Client: Which surface of the target does this nanobody cover?

Consultant: A largely hydrophobic patch of strands and neighboring loops on ferrous iron transport protein A from Eubacteriales.

Client: These are the sequences, each numbered sequentially rather than by an antibody scheme.

Target: MNFCSLDTVKIGKTSKIIDINCNQLIKRRLFDLGIIENSNITPVFRSPFKDPTAYLIRGTIIALRSEDTQKIIVTI

Starting nanobody: QVQLQESGGGLVQAGDSLRLSCAASGRTSSIIDMGWFRQAPGKEREFVAGISWRGGTTHYADFVKGRFTISRDNVKNTVYLQMNSLKPEDTAVYYCAALRKDFFGRWAYFFDYWGQGTQVTVSS

Computed backbone of the complex, before any changes:
Amino acid sequence: MNFCSLDTVKIGKTSKIIDINCNQLIKRRLFDLGIIENSNITPVFRSPFKDPTAYLIRGTIIALRSEDTQKIIVTI
Amino acid sequence: QVQLQESGGGLVQAGDSLRLSCAASGRTSSIIDMGWFRQAPGKEREFVAGISWRGGTTHYADFVKGRFTISRDNVKNTVYLQMNSLKPEDTAVYYCAALRKDFFGRWAYFFDYWGQGTQVTVSS
């Protein structure tokens, strides 16, 4: 079982959230969207010039910046 | 503001091909990406393929393994999914989705635009 930060996961690859170490504002927003430990998450679109990356999670697409996704640990 | 209409689903046999279409209308100038997603009964919705609206860069889920091709027609504002070598496990409702982006890269918000879905059923 391999652990990595979410920002390193390739587009189209589904991973499972192990730990969320974002600041409290971001963490609460993710929680309100149902984004918690053990959720599946898939990067689906990536900006060619800038953050952020769009992720599919729980049937919805959200955008997250690498500043935040660096603090989210996943397993593939 | 953006409307998406899928078409092209149906009942086919294993090994057959289908081509899905997704026509975008309304205020399409803010779309940055479009993609195909699918959901089988009792399963989470999953990514199938995506395409950059302006650059044409494509991405595929691993399970596609070269069987599906996403493409676009900018004149018609339409995205296609060519599905070849269909398998029973490809049976699902296929959804088109479009991503819009807030100006200046504010990623706390984006718009989810989804079509109504088109059923693909692959019998053995």
């Amino acid at each position: 079982m391999n652990f990595c930060s979410l920002d390193t996961v390739k587009i189209g690859k589904t991973s499972k959230i192990i730990d969320i170490n974002c600041n409290q504002l971001i963490k609460r927003r993710l929680f309100d969207l149902g984004i918690i430990e053990n959720s599946n998450i898939t990067p689906v679109f990536r900006s060619p010039f800038k953050d952020p990356t769009a992720y599919l999670i729980r049937g919805t697409i959200i955008a997250l910046r690498s500043e935040d996704t660096q603090k989210i640990i996943v397993t593939i | 503001q953006v409307q998406l209409q899928e078409s092209g689903g149906g009942l086919v046999q294993a090994g057959d091909s289908l081509r899905l279409s997704c026509a975008a209308s309304g205020r399409t100038s803010s779309i940055i990406d479009m993609g195909w997603f699918r959901q089988a009964p009792g399963k989470e919705r999953e990514f199938v393929a995506g395409i950059s609206w302006r650059g044409g860069t494509t991405h595929y889920a691993d399970f596609v393994k070269g069987r599906f091709t996403i493409s676009r027609d900018n004149v018609k504002n339409t995205v296609y999914l060519q599905m070849n070598s269909l398998k029973p496990e490809d049976t699902a409702v296929y959804y088109c989705a479009a991503l819009r982006k807030d100006f200046f890269g504010r990623w706390a918000y984006f718009f989810d635009y989804w079509g109504q879905g088109t059923q693909v059923t692959v019998s053995s």

Consultant: Every structure and outcome here comes from computation, with nothing measured. Each variant is compared with its parent, the best design so far.

Client: Binder D33, in CDR1, lies against target F45. Would D33->F loosen the predicted grip?

Consultant: No, it tightens greatly, and this variant becomes the parent. The pose shifts, and F33 meets target V44 and F45. Binder I32 and F110 also reach F45 as L99 leaves it, and binder R45 meets target G59. An aromatic ring probably suits this greasy spot better than a carboxylate, which is costly to bury.

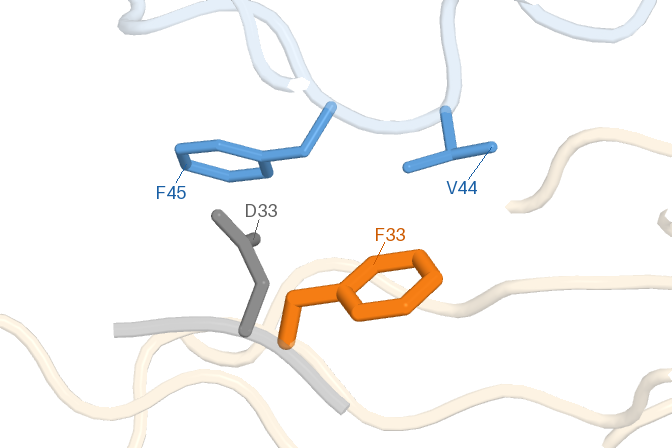
D33->F beside target V44 and F45, with the old side chain gray, the new one orange and target residues blue. These views use one predicted model apiece and draw its polar contacts as dashes; some don't hold up in repeat predictions, and the text doesn't count them.

Client: Binder I32, also in CDR1, touches target F45. Would I32->E count as affinity-maturing?

Consultant: No, predicted affinity stays flat, so I32 remains. Glutamate still touches F45, while binder K101 hydrogen-bonds to target S47 and binder A108 meets target P52. The position may be exposed enough to tolerate charge.

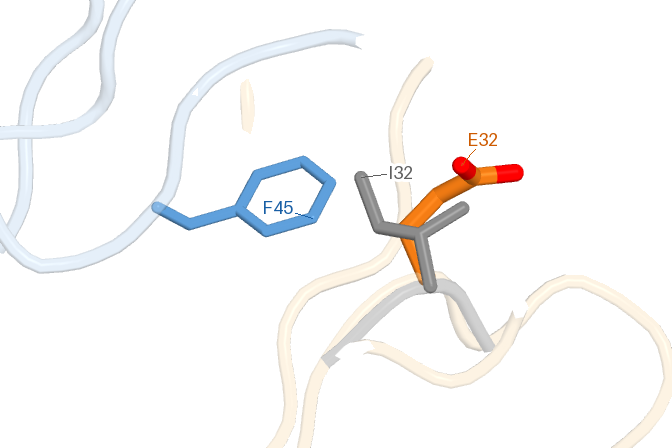
I32->E beside target F45.

Client: Binder F110, in CDR3, contacts target F45, P52, A54 and A63. Should we anticipate weaker binding from F110->Y?

Consultant: No, better binding is expected, and Y110 is carried forward. Tyrosine keeps those partners, and binder W114 reaches target L56. The ring preserves the packing, and its hydroxyl may suit the patch's more polar edge.

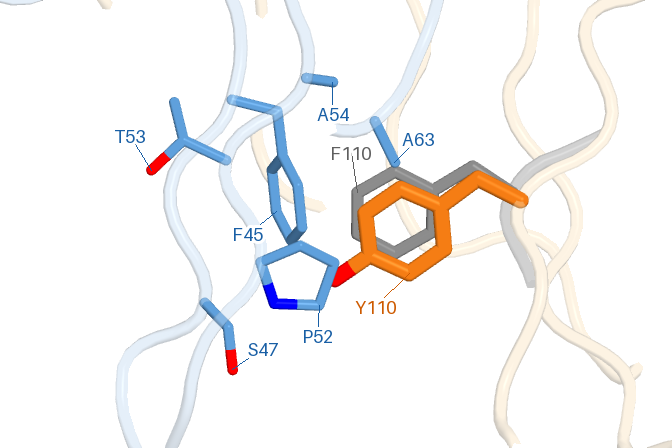
F110->Y among target F45, S47, P52, T53, A54 and A63.

Client: Back at binder I32, against target F45, would I32->L lose grip?

Consultant: No, the modelled grip holds about level, and the parent stands. Leucine keeps the F45 contact. Binder W114 gains target T60, but binder L99 loses target I61 and Y110 loses target F45 and A54. Position 32 seems fairly permissive.

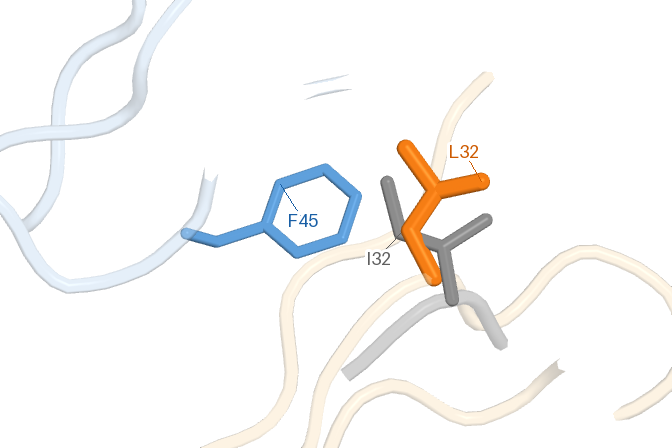
I32->L beside target F45.

Client: Binder D112, in CDR3, rests on target I61 and hydrogen-bonds to its backbone. Does D112->L mature affinity?

Consultant: No, predicted affinity erodes sharply, and D112 stays. The variant has no reliable docking arrangement. Leucine's side chain cannot hydrogen-bond, so it probably removes an anchor for the loop.

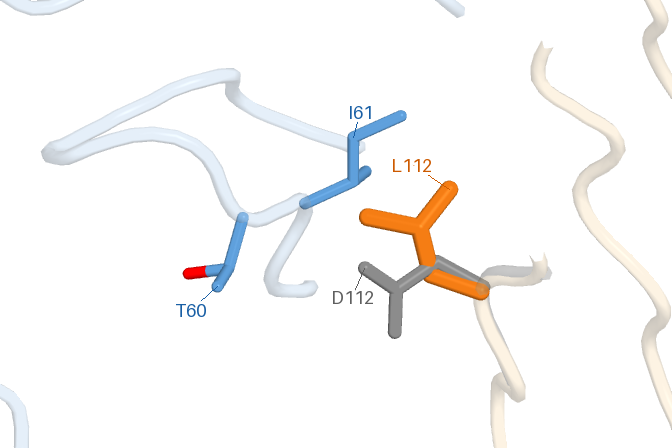
D112->L laid onto the parent's pose, near target T60 and I61.

Client: Binder L99, also in CDR3, sits against target I61. Would you expect L99->V to bind less well?

Consultant: Yes, weaker binding is expected, so leucine stays. Valine still touches I61, and binder F47 gains target T42. The shorter side chain likely fills the space less snugly.

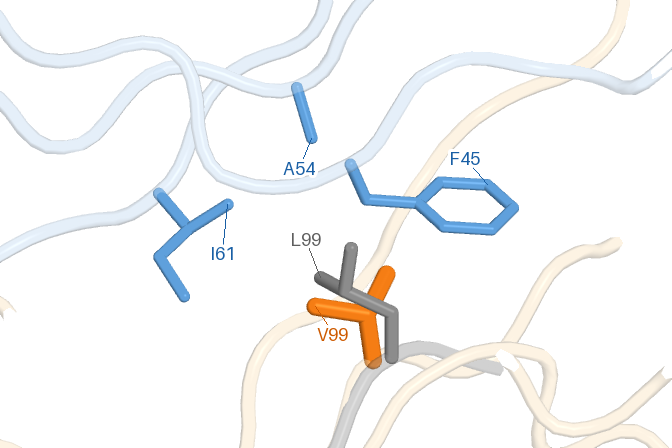
L99->V near target F45, A54 and I61.

Client: If binder D112, with its bond to the target I61 backbone, undergoes D112->Y, does the grip slacken?

Consultant: Yes, the predicted grip loosens greatly, and the parent is kept. Again the binder cannot be placed with confidence. Tyrosine can hydrogen-bond, but its bulk and reach probably cannot reproduce aspartate's compact geometry.

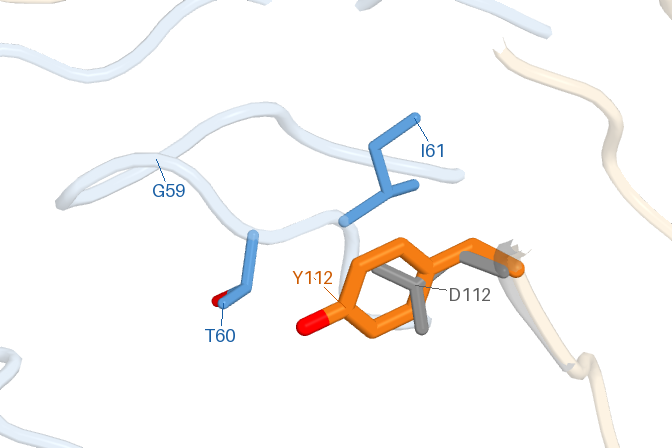
D112->Y laid onto the parent's pose, near target G59, T60 and I61.

Client: Binder F33 covers target V44 and F45. Is F33->N an affinity-maturing change?

Consultant: No, computed affinity falls steeply, so F33 stays. Asparagine touches only F45. Binder S52 loses that residue, and binder L99 moves from target I61 to F45. Since neutral asparagine also fares poorly, phenylalanine's advantage over aspartate probably involves hydrophobic bulk beyond simply removing charge.

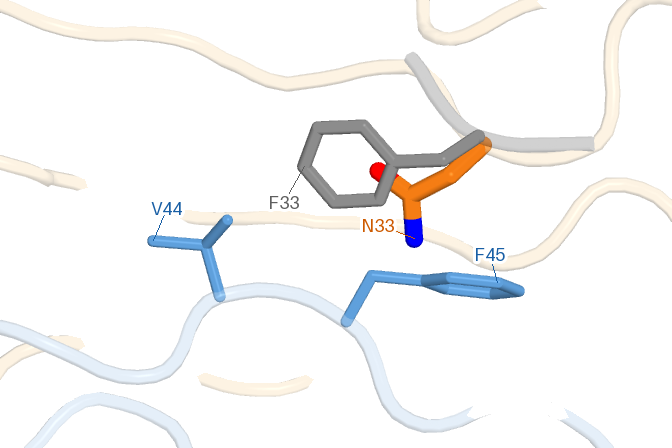
F33->N beside target V44 and F45.

Client: Would F33->G, at that same contact with target V44 and F45, be expected to bind less well?

Consultant: Yes, far weaker binding is anticipated, and the parent stands. Glycine hardly grazes F45, and the pose moves. Binder L99 gains F45, but I32 and S52 lose it, and binder E44 loses its hydrogen bond to target N40. The ring seems to support the surrounding contacts too.

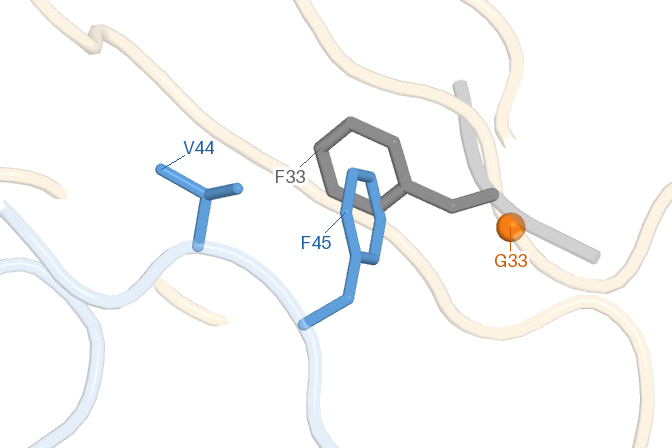
F33->G beside target V44 and F45.

Client: Returning to binder L99, on target I61, would L99->M lose grip?

Consultant: Yes, the modelled grip loosens greatly, so L99 remains. Methionine touches target A54 as well as I61, binder F47 gains target T42, and binder D112 hydrogen-bonds to target T60. However, binder Y110 loses target F45 and A54, so the longer side chain may crowd it out.

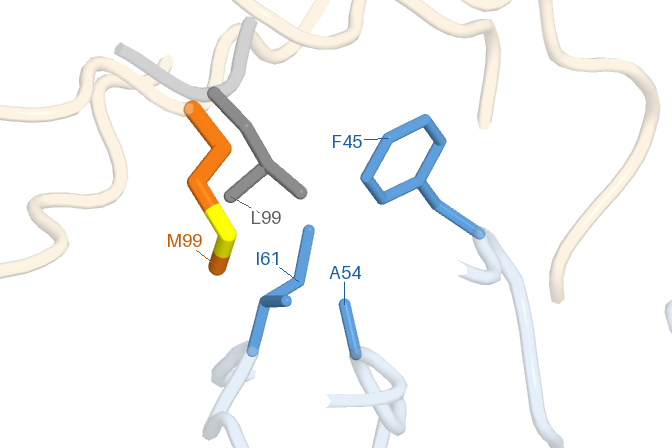
L99->M near target F45, A54 and I61.

Client: Would L99->N, at the binder's same contact with target I61, mature affinity?

Consultant: No, predicted affinity erodes badly, and leucine is retained. No trustworthy pose emerges. Asparagine is roughly leucine's shape, which suggests that polarity is the problem in this hydrophobic spot.

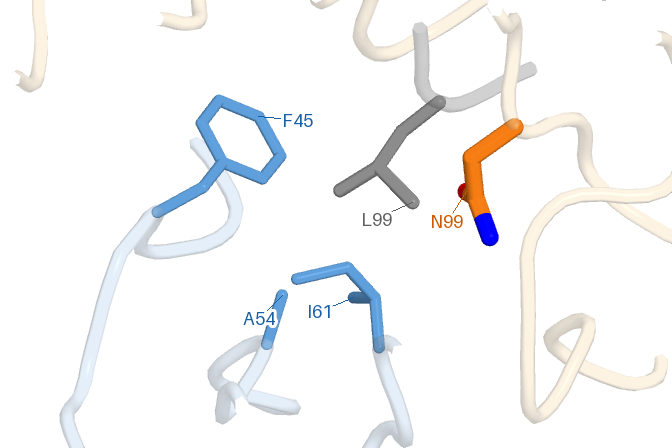
L99->N near target F45, A54 and I61.

Client: Binder Y110 lies against target F45, P52, A54 and A63. Do you anticipate weaker binding with Y110->R?

Consultant: Yes, binding is predicted to weaken, so Y110 stays. The pose shifts, and arginine meets target L33, T60 and I62 instead. Binder F103 reaches target A63 and binder F104 reaches target F45 and P52, while binder W114 loses target L56. Those phenylalanines may only partly replace the lost ring.

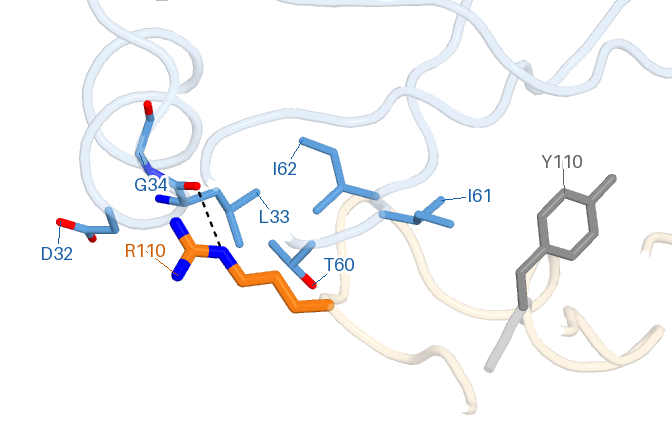
Y110->R with the parent laid onto the new pose, near target D32, L33, G34, T60, I61 and I62.

Client: What about L99->G, where the binder's leucine meets target I61? Would the grip loosen?

Consultant: Yes, greatly in the prediction, and the parent is unchanged. There is no dependable pose to inspect. Glycine presumably leaves a cavity and makes CDR3 more flexible.

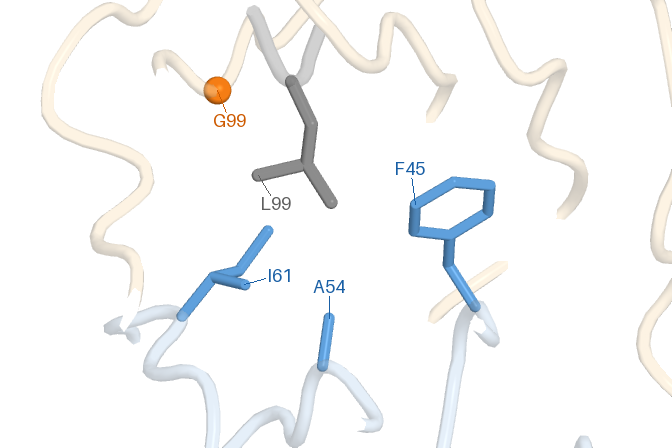
L99->G near target F45, A54 and I61.

Client: Binder S52, in CDR2, touches target F45. Would S52->G qualify as affinity-maturing?

Consultant: No, computed affinity declines, so serine stays. Glycine only brushes F45, suggesting that even a small side chain contributes here.

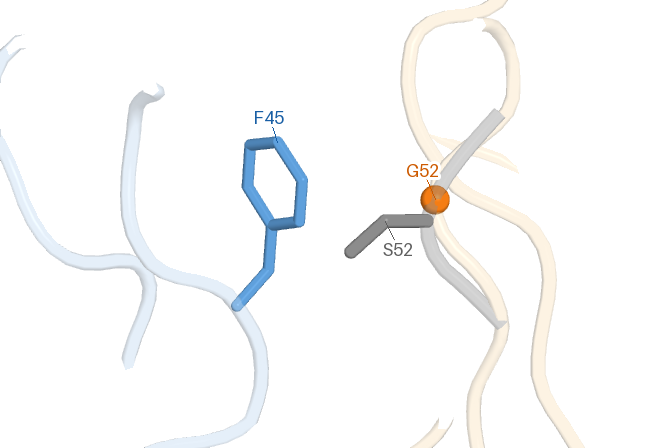
S52->G beside target F45.

Client: At that same contact between binder S52 and target F45, would one expect S52->D to bind less well?

Consultant: No, better binding is anticipated, and this variant becomes the parent. Aspartate keeps the F45 contact, while binder W114 loses target L56. The contacts do not explain the gain.

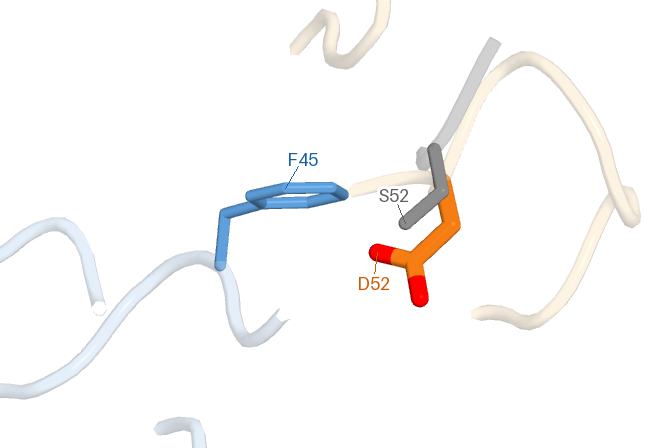
S52->D beside target F45.

Client: Binder H59, in CDR2, rests on target I11. Would H59->N lose grip?

Consultant: No, the predicted grip is about the same, and H59 is kept. Asparagine also touches I11, so this contact apparently does not need a ring.

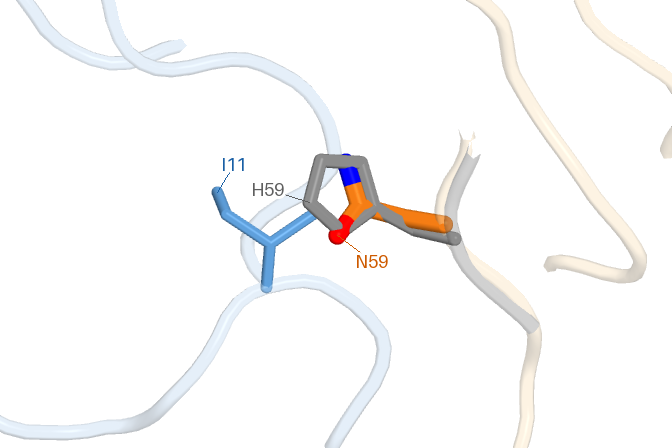
H59->N beside target I11.

Client: Which design is best overall?

Consultant: The one combining D33->F, F110->Y and S52->D. It has a confidently modelled interface and is predicted to bind far better than the start.

Final nanobody: QVQLQESGGGLVQAGDSLRLSCAASGRTSSIIFMGWFRQAPGKEREFVAGIDWRGGTTHYADFVKGRFTISRDNVKNTVYLQMNSLKPEDTAVYYCAALRKDFFGRWAYYFDYWGQGTQVTVSS

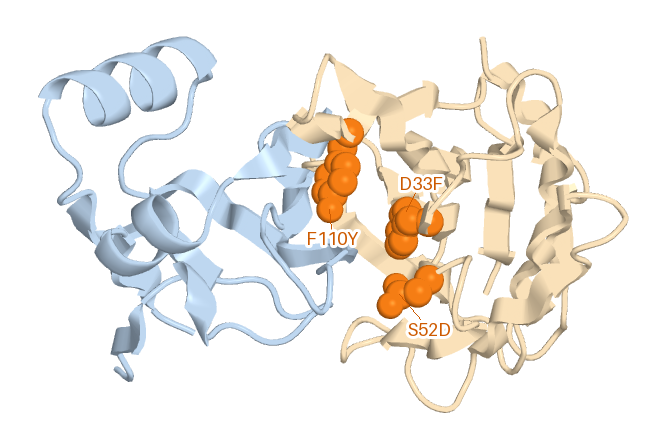
The final complex, with the target pale blue, the binder pale orange and the changed side chains as orange spheres.

Client: So what does this target want from a binder?

Consultant: The predictions favor close hydrophobic packing around target V44, F45 and I61. On the binder, that means phenylalanine at 33, leucine at 99 and an aromatic at 110, preferably tyrosine, which in the final model also hydrogen-bonds to the target P52 backbone. They favor aspartate at binder 112, bonded to the target I61 backbone, and at 52, beside target F45.

Binder framework residues F37, F47 and W114 extend the packing, and binder D62 forms a salt bridge with target K13, though no variant probes them. Binder positions 32 and 59 tolerate the changes tried.

The predictions argue against small or polar residues at binder 33, arginine at 110, glycine at 52, and leucine or tyrosine at 112. Binder 99 appears to need the right shape as well as hydrophobicity, since shorter, longer and polar replacements all do worse.